# Side-chain swaps in a nanobody against 6-carboxy-5,6,7,8-tetrahydropterin synthase

Target, a bacterial 6-carboxy-5,6,7,8-tetrahydropterin synthase: MYSLKVVSYFSAAHRLRDYHGKCEVLHGHNWKVEVEIKAKEVGKNGMVMDFKVLKSLLRECLERLDHGYLNEIPPFDKENPTSELIARYIFKTLKDKVSSKASLGKVSVWESETTCASYWEND

Starting binder, a 117-residue nanobody: EVQLVESGGGLVQPGGSLTLSCAASGFIFTDLDFAWYRQAPGKKRELVAYIFRDGSTAYMKSVKGRFTISRDNAKNSVYLQMNSLRAEDTAVYYCAAVDNELEKEYWGQGTLVTVSS

The two are predicted to dock like this:
């Protein structure tokens, strides 16, 4: 198995809703996003996928969130914009955009240097 | 001890511009994020714009492209440039200091902005 990982960042503000649906205090984060793809084989050129292409796909996804207030951006107008659900959003946005010979492995979202939420799906 | 003082509010015509200022004292300014909020009569206070310690910004959708938040670390000041003002922008505007580590917000007293013919 081979894996590729790229990293990008976005900055946004959010409020989490508590168990009773009330909004908590405003938080701002500079999120670090790691995306891993996996493949069983490399192509003829020895590559799974061009890193520039993978980074570009990630950047396009993050542009929807970057410099925004997440609570007004679907699906987070209905769902809590937690790091867990942000990771799931990114995964589901990207999973059909990677090459047919590779699969999306895991999306990891760091809300700080020491705290990370990840989302992946079984093949 | 800790203080946020807003200024620059006033009466302005639709389509006009206004710059709000927020002077911060009693804080380590470079350790904090800042925000502008607004509250129209009978409505809940809402976020307008957010600025991070590193100068990155976030905006409410209804003001994105019209409003610009900025900070001047040398002057311990935060600004809100408001362009293309509309009647619905009429509100009391509040500066807030946001300490993400302590999970606290500190508030100013507010400055009134009225957009009217």

Numbering is sequential along each chain and follows no antibody scheme. The site on the target comprises strand residues S11 to A13 and H27 to N30, loop residues R15, V25, L26 and D66 to Y69, and helix residue E72.

The binder's CDR2 lays Y50 and F52 across the strands and runs its backbone beside target H67. CDR3 meets target V25, H27 and G28, while the framework contributes Y37 and L47 around target L26. All structures and binding outcomes here are computational predictions, and none has been measured.

Each variant is built on the best design so far, called the reference, and compared with it.

## 1. D54→N and Y59→G

Both swaps lie in CDR2, where D54 grazes target N30 and Y59 shares a backbone hydrogen bond with target H67. Predicted binding by the variant resembles that of the reference, so the starting design stays. The variant cannot be placed reliably on the target, which leaves the tie unexplained.

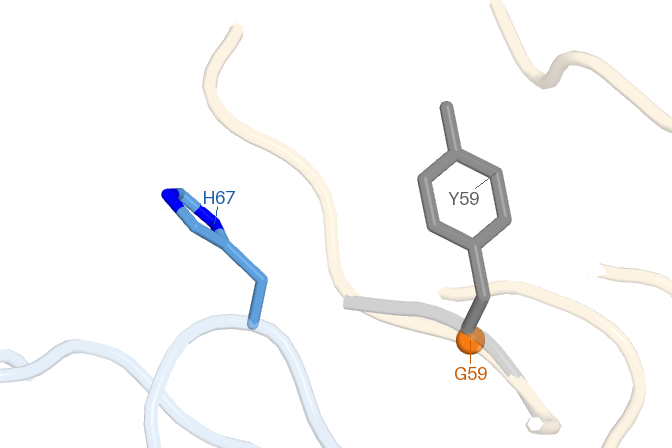
Y59→G beside target H67, with the old side chain in gray, the new residue in orange and the target in blue. Here and below, any dashes link polar atoms that lie close in one sampled model; only those that persist from model to model count as bonds in the text.

## 2. S56→N

S56 in CDR2 only brushes target S11 and N30. According to the prediction, the S56→N variant binds far better than the reference, and it takes over that role.

N56 hydrogen-bonds to both residues and packs against target S11. Elsewhere, binder Y50 and N100 gain contact with target H27, and binder V98 with target L26. The longer amide plausibly reaches polar partners that serine hardly can, though the closer fit elsewhere may matter as much.

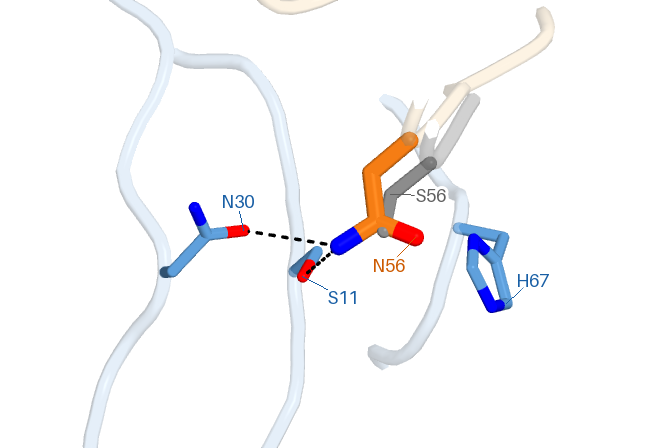
S56→N with target S11, N30 and H67.

## 3. E105→Y

E105 in CDR3 forms a salt bridge with target R15 and rests against target V25. E105→Y is worth a look, because it impairs predicted binding. It is not kept.

Tyrosine still meets target V25 and hydrogen-bonds to the backbone of target L26, but the salt bridge is gone. Binder Y37 also loses target R15 and L26, and binder Y50 loses target A13. A neutral ring is probably a poor substitute for a charge beside the arginine.

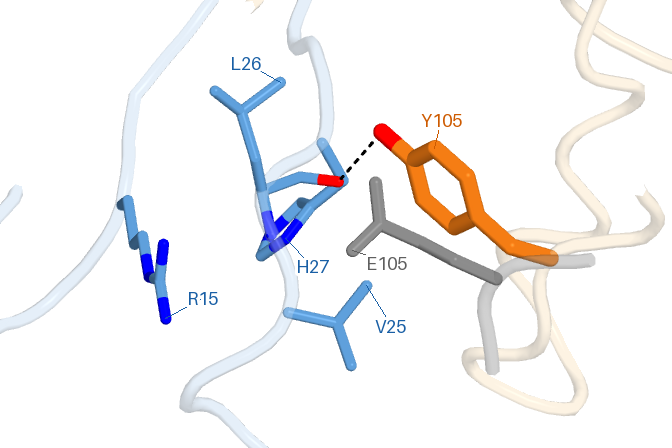
E105→Y with target R15, V25, L26 and H27.

## 4. E105→S

The same glutamate, paired with target R15, now becomes a small polar residue. Computed binding by the E105→S variant trails that of the reference, which stands.

Serine scarcely reaches target V25 and makes no salt bridge. Binder Y37 again loses its hydrogen bond to target R15, and CDR3 loses packing on target L26 and H27. The glutamate may hold the arginine where Y37 can reach it.

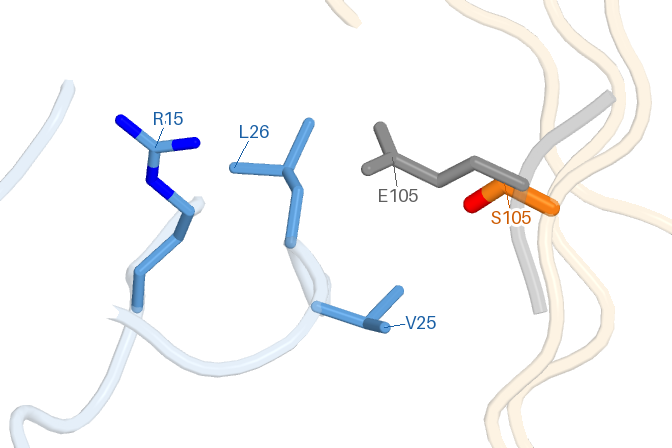
E105→S with target R15, V25 and L26.

## 5. K104→F

K104 in CDR3 makes only glancing contact with target V25. The K104→F variant is predicted to bind about as well as the reference, so lysine stays.

Phenylalanine is just as peripheral. Binder N56 trades packing on target S11 for a hydrogen bond to target H67, and binder E105 gains one to the backbone of target L26. The new ring apparently finds little surface to cover.

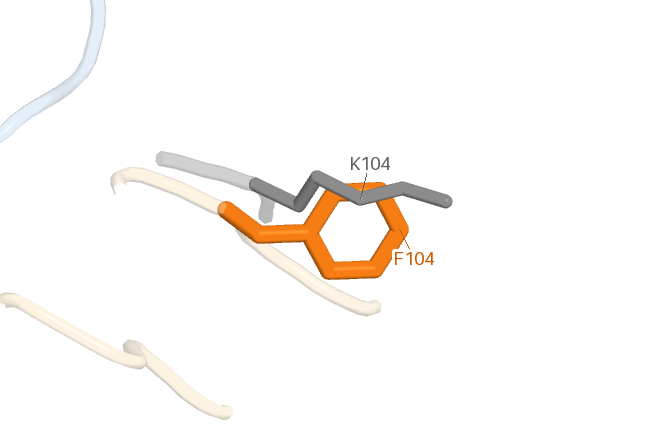
K104→F, with no target residue near enough to be drawn.

## 6. V98→I and N100→R

In CDR3, V98 lies against target L26 and N100 against target H27. This pair of swaps merits a look, because it improves modelled binding. Both enter the reference.

R100 keeps the contact with target H27 and hydrogen-bonds to the backbone of target G28, while I98 only skims target V25 and L26. New hydrogen bonds join binder E103 to target H27 and binder N56 to target H67, although some packing on target S11 and L26 goes. The added polar contacts may explain the gain, but neither swap can be credited alone.

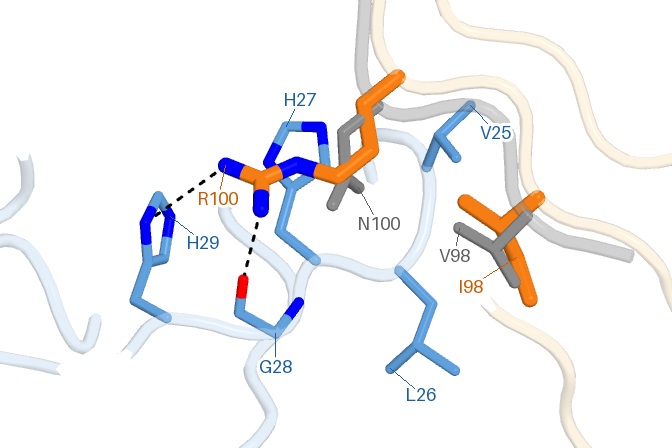
V98→I and N100→R with target V25 through H29.

## 7. E105→T

E105 still pairs with target R15 and leans on target V25. Predicted binding by the E105→T variant falls short of the reference, and glutamate stays.

Threonine hardly meets target V25. The salt bridge disappears, as do the hydrogen bonds from binder Y37 to target R15 and from binder E103 to target H27. Like serine, it seems to lack the charge and reach that suit this spot.

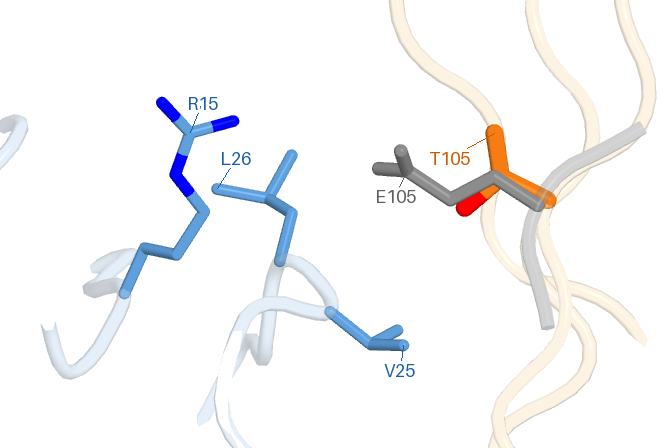
E105→T with target R15, V25 and L26.

## 8. A58→Y and E103→L

A58 in CDR2 nestles against target A12, H67 and G68, and E103 in CDR3 hydrogen-bonds to target H27. In the prediction, this variant binds far worse than the reference, and both swaps are dropped.

No dependable arrangement of the complex emerges. Tyrosine may be too large for the alanine's niche, and leucine cannot make the glutamate's hydrogen bond, but the two effects cannot be separated.

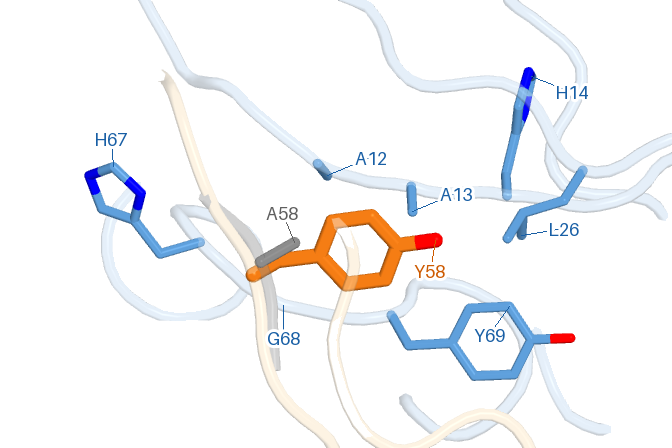
A58→Y, with the variant laid onto the reference pose, among target A12, A13, H14, L26 and H67 through Y69.

## 9. F52→M

F52 in CDR2 covers target G28, H29 and N30. F52→M deserves attention, because it strengthens predicted binding. The variant becomes the reference.

Methionine covers the same residues, and the changes appear around it. Binder A58 gains contact with target A13, and binder Y59 adds a backbone hydrogen bond with target Y69. Binder N56 regains packing on target S11 but loses its hydrogen bonds to target S11 and H67. A flexible side chain may let CDR2 settle more closely than the rigid ring does.

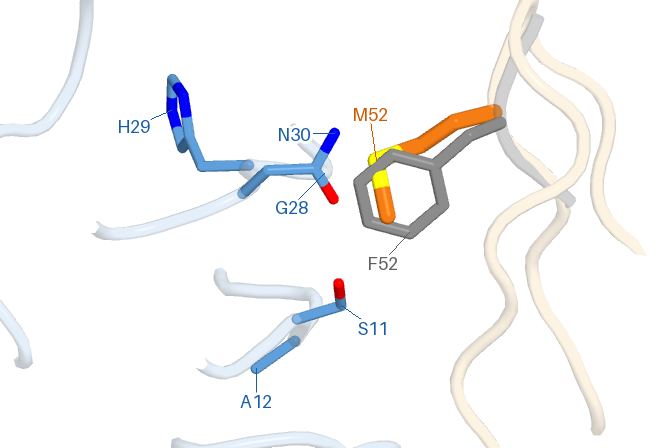
F52→M with target S11, A12, G28, H29 and N30.

## 10. I98→L

I98 in CDR3 sits at the edge of target V25 and L26. Modelled binding by the I98→L variant is close to that of the reference, which is retained.

Leucine touches the same pair just as lightly, and binder E105 loses a hydrogen bond to the backbone of target L26. With so little contact, the branching of the side chain probably matters little.

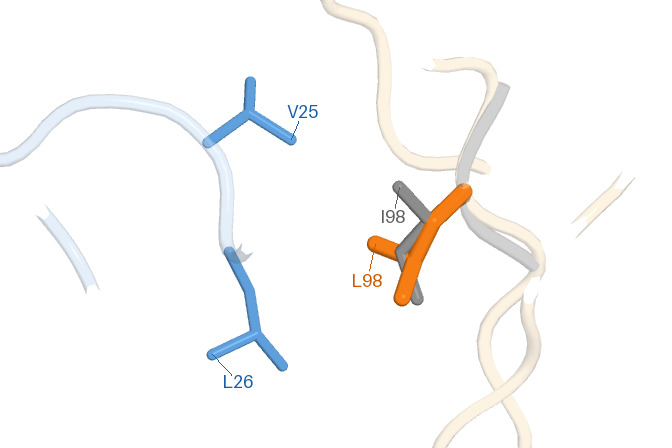
I98→L with target V25 and L26.

## 11. T57→S

T57 in CDR2 hydrogen-bonds to target H67 through its own backbone. The T57→S variant is expected to bind much like the reference, so threonine remains.

Serine keeps that bond, as suits a contact that does not use the side chain. Binder M60 gains contact with target E72, while binder E105 loses its bond to target L26.

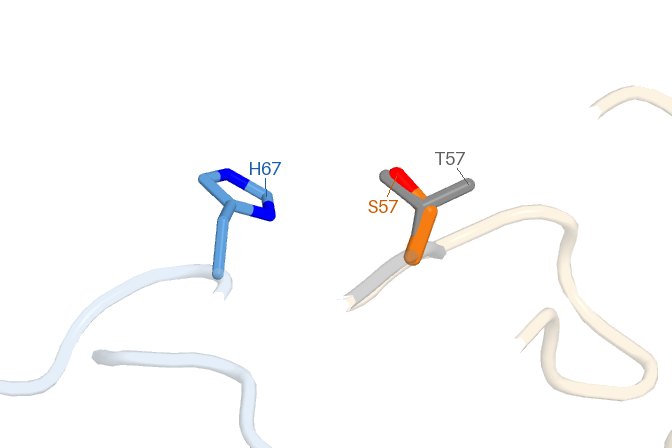
T57→S beside target H67.

## 12. R100→E

R100 in CDR3 lies along target H27 and hydrogen-bonds to the backbone of target G28. R100→E is worth noting, because it reverses a charge yet leaves predicted binding about level. Arginine stays.

Glutamate keeps the packing and loses the hydrogen bond. This suggests that neither that bond nor the positive charge is essential.

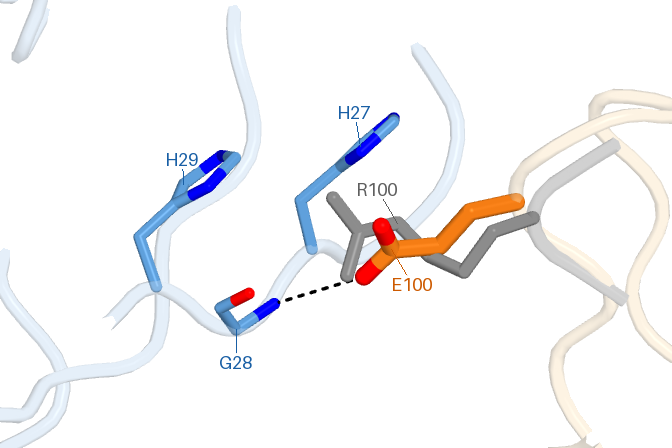
R100→E with target H27, G28 and H29.

## 13. A35→W and E103→F

A35 in CDR1 just reaches target L26, and binder E103 hydrogen-bonds to target H27. Computed binding by the variant falls far behind that of the reference, and neither swap is kept.

Its position on the target is too uncertain to read contacts from. Tryptophan could crowd target L26, and phenylalanine removes a polar partner of target H27. Both large losses so far involve position 103, but each also replaces an alanine with an aromatic residue, so the cause stays open.

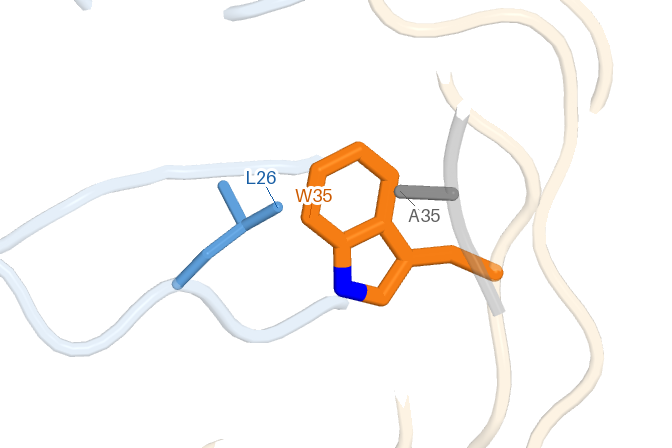
A35→W beside target L26.

## 14. Y50→Q and R100→Y

Y50 in CDR2 spans target A13, L26, H27 and G28, and binder R100 lies on target H27. Both hydrogen-bond to the backbone of target G28. According to the prediction, the variant binds worse than the reference, and it is set aside.

Y100 preserves the arginine's contacts, but Q50 retains only target L26. Binder I98 gains packing there, while binder M52, A58 and E103 lose contacts with target N30, H67 and H27, respectively. Losing the broad ring at 50 is the likelier cause, though that swap is not tested alone.

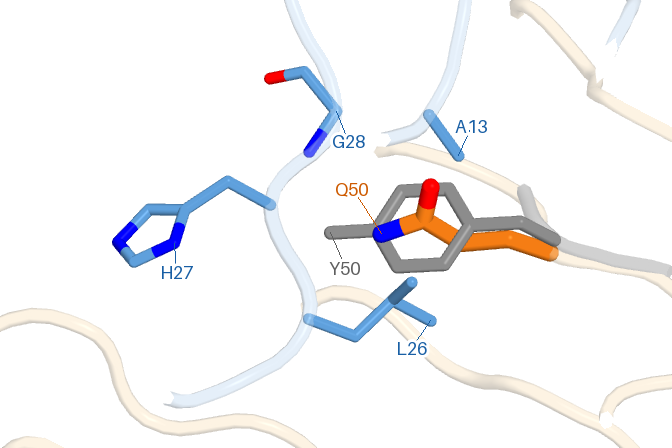
Y50→Q with target A13, L26, H27 and G28.

## 15. E105→G

Binder E105 engages target R15, V25 and the L26 backbone. E105→G is instructive, because it weakens predicted binding. The reference is unchanged.

Glycine makes no lasting contact, and binder Y37 once more loses target R15. A new contact between binder M60 and target E72 does not compensate. The missing carboxylate is again the likely reason.

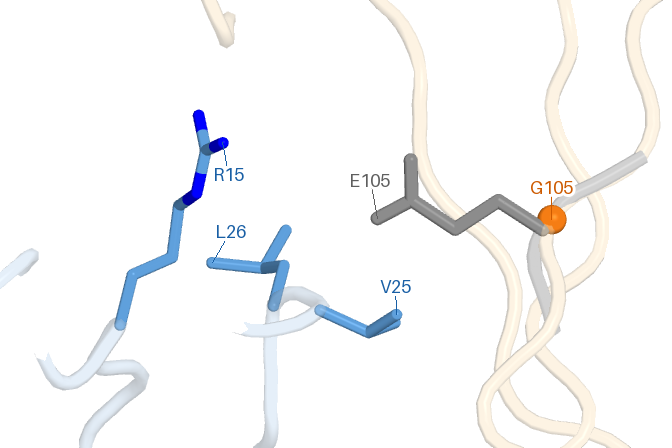
E105→G with target R15, V25 and L26.

## 16. A58→L and Y59→N

In CDR2, A58 fits against target A12, A13, H67 and G68, and Y59 pairs its backbone with target H67 and Y69. Predicted binding by the variant trails that of the reference, so neither swap carries forward.

L58 reaches target S11 but loses target G68, and N59 gives up the backbone pairing. Binder K61 picks up target E63 and H67, while binder L47, Y50 and D54 lose target Y69, A13 and N30, respectively. The larger leucine may push CDR2 out of register, although the swap at 59 could also contribute.

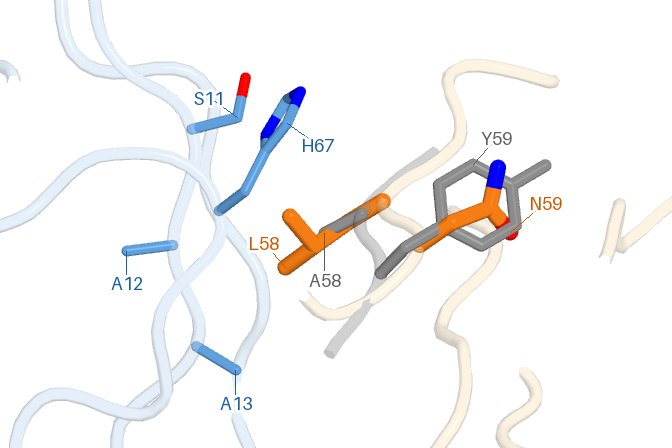
A58→L and Y59→N, with the old binder laid onto the new pose, near target S11, A12, A13 and H67.

## 17. R100→L

Binder R100, which contacts target H27 and the G28 backbone, now becomes nonpolar. The R100→L variant is modelled to bind about as well as the reference, and arginine is retained.

Leucine still rests on target H27, but the bond to target G28 goes, along with that from binder E103 to target H27. Packing against the histidine, which every residue tried here manages, seems to be enough.

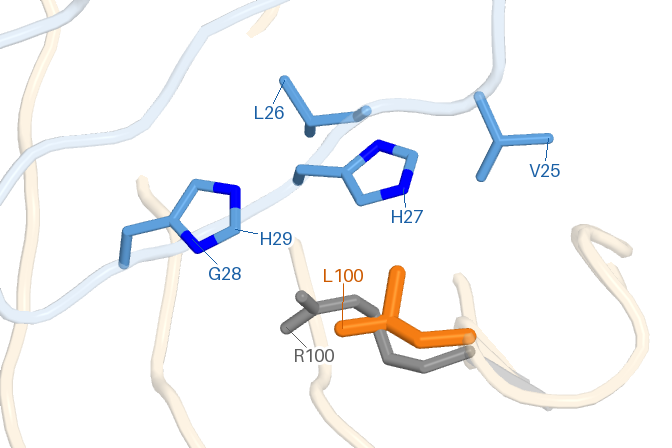
R100→L with target V25 through H29.

## 18. N56→A

N56 in CDR2 packs against target S11 and hydrogen-bonds to target N30. N56→A is worth a look, because it hardly moves predicted binding. Asparagine stays.

Alanine only grazes both residues, much as the original serine does. The contacts do not explain why gaining asparagine matters so much and losing it so little. The intervening swaps may have made the interface less dependent on it.

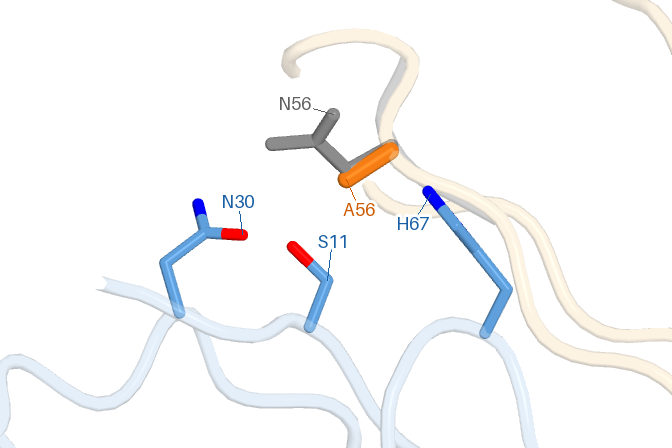
N56→A with target S11, N30 and H67.

## The best design and what the target wants

The best design carries S56→N, V98→I, N100→R and F52→M. It is predicted to bind far better than the start, with moderate confidence in the modelled interface.

Final sequence: EVQLVESGGGLVQPGGSLTLSCAASGFIFTDLDFAWYRQAPGKKRELVAYIMRDGNTAYMKSVKGRFTISRDNAKNSVYLQMNSLRAEDTAVYYCAAIDRELEKEYWGQGTLVTVSS

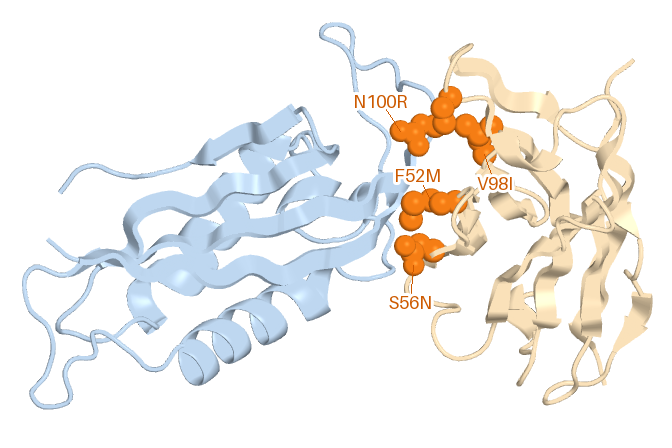
The whole final complex, with the target in pale blue, the binder in pale orange and the side chains that differ from the start as orange spheres.

The predictions most consistently favor glutamate at binder position 105, where it joins framework Y37 in holding target R15. Tyrosine, serine, threonine and glycine all break that arrangement and lower predicted binding.

In CDR2, they favor methionine over phenylalanine at 52, lying across target G28 to N30. Paired swaps also suggest keeping the broad tyrosine at 50, a small residue at 58, and the backbone pairing of Y59 with target H67 and Y69. Asparagine at 56 is strongly favored over serine in the starting design, although alanine does about as well as asparagine in the final one.

Other binder positions are more permissive. Arginine, glutamate and leucine at 100 all pack on target H27 with similar predicted results, and conservative swaps at 57 and 98, or phenylalanine at 104, change little. The predictions weigh most heavily against an aromatic residue at 35 or 58 combined with a hydrophobic replacement for E103. Overall, they favor a closely fitted CDR2 over the target's strands and an acidic partner for target R15.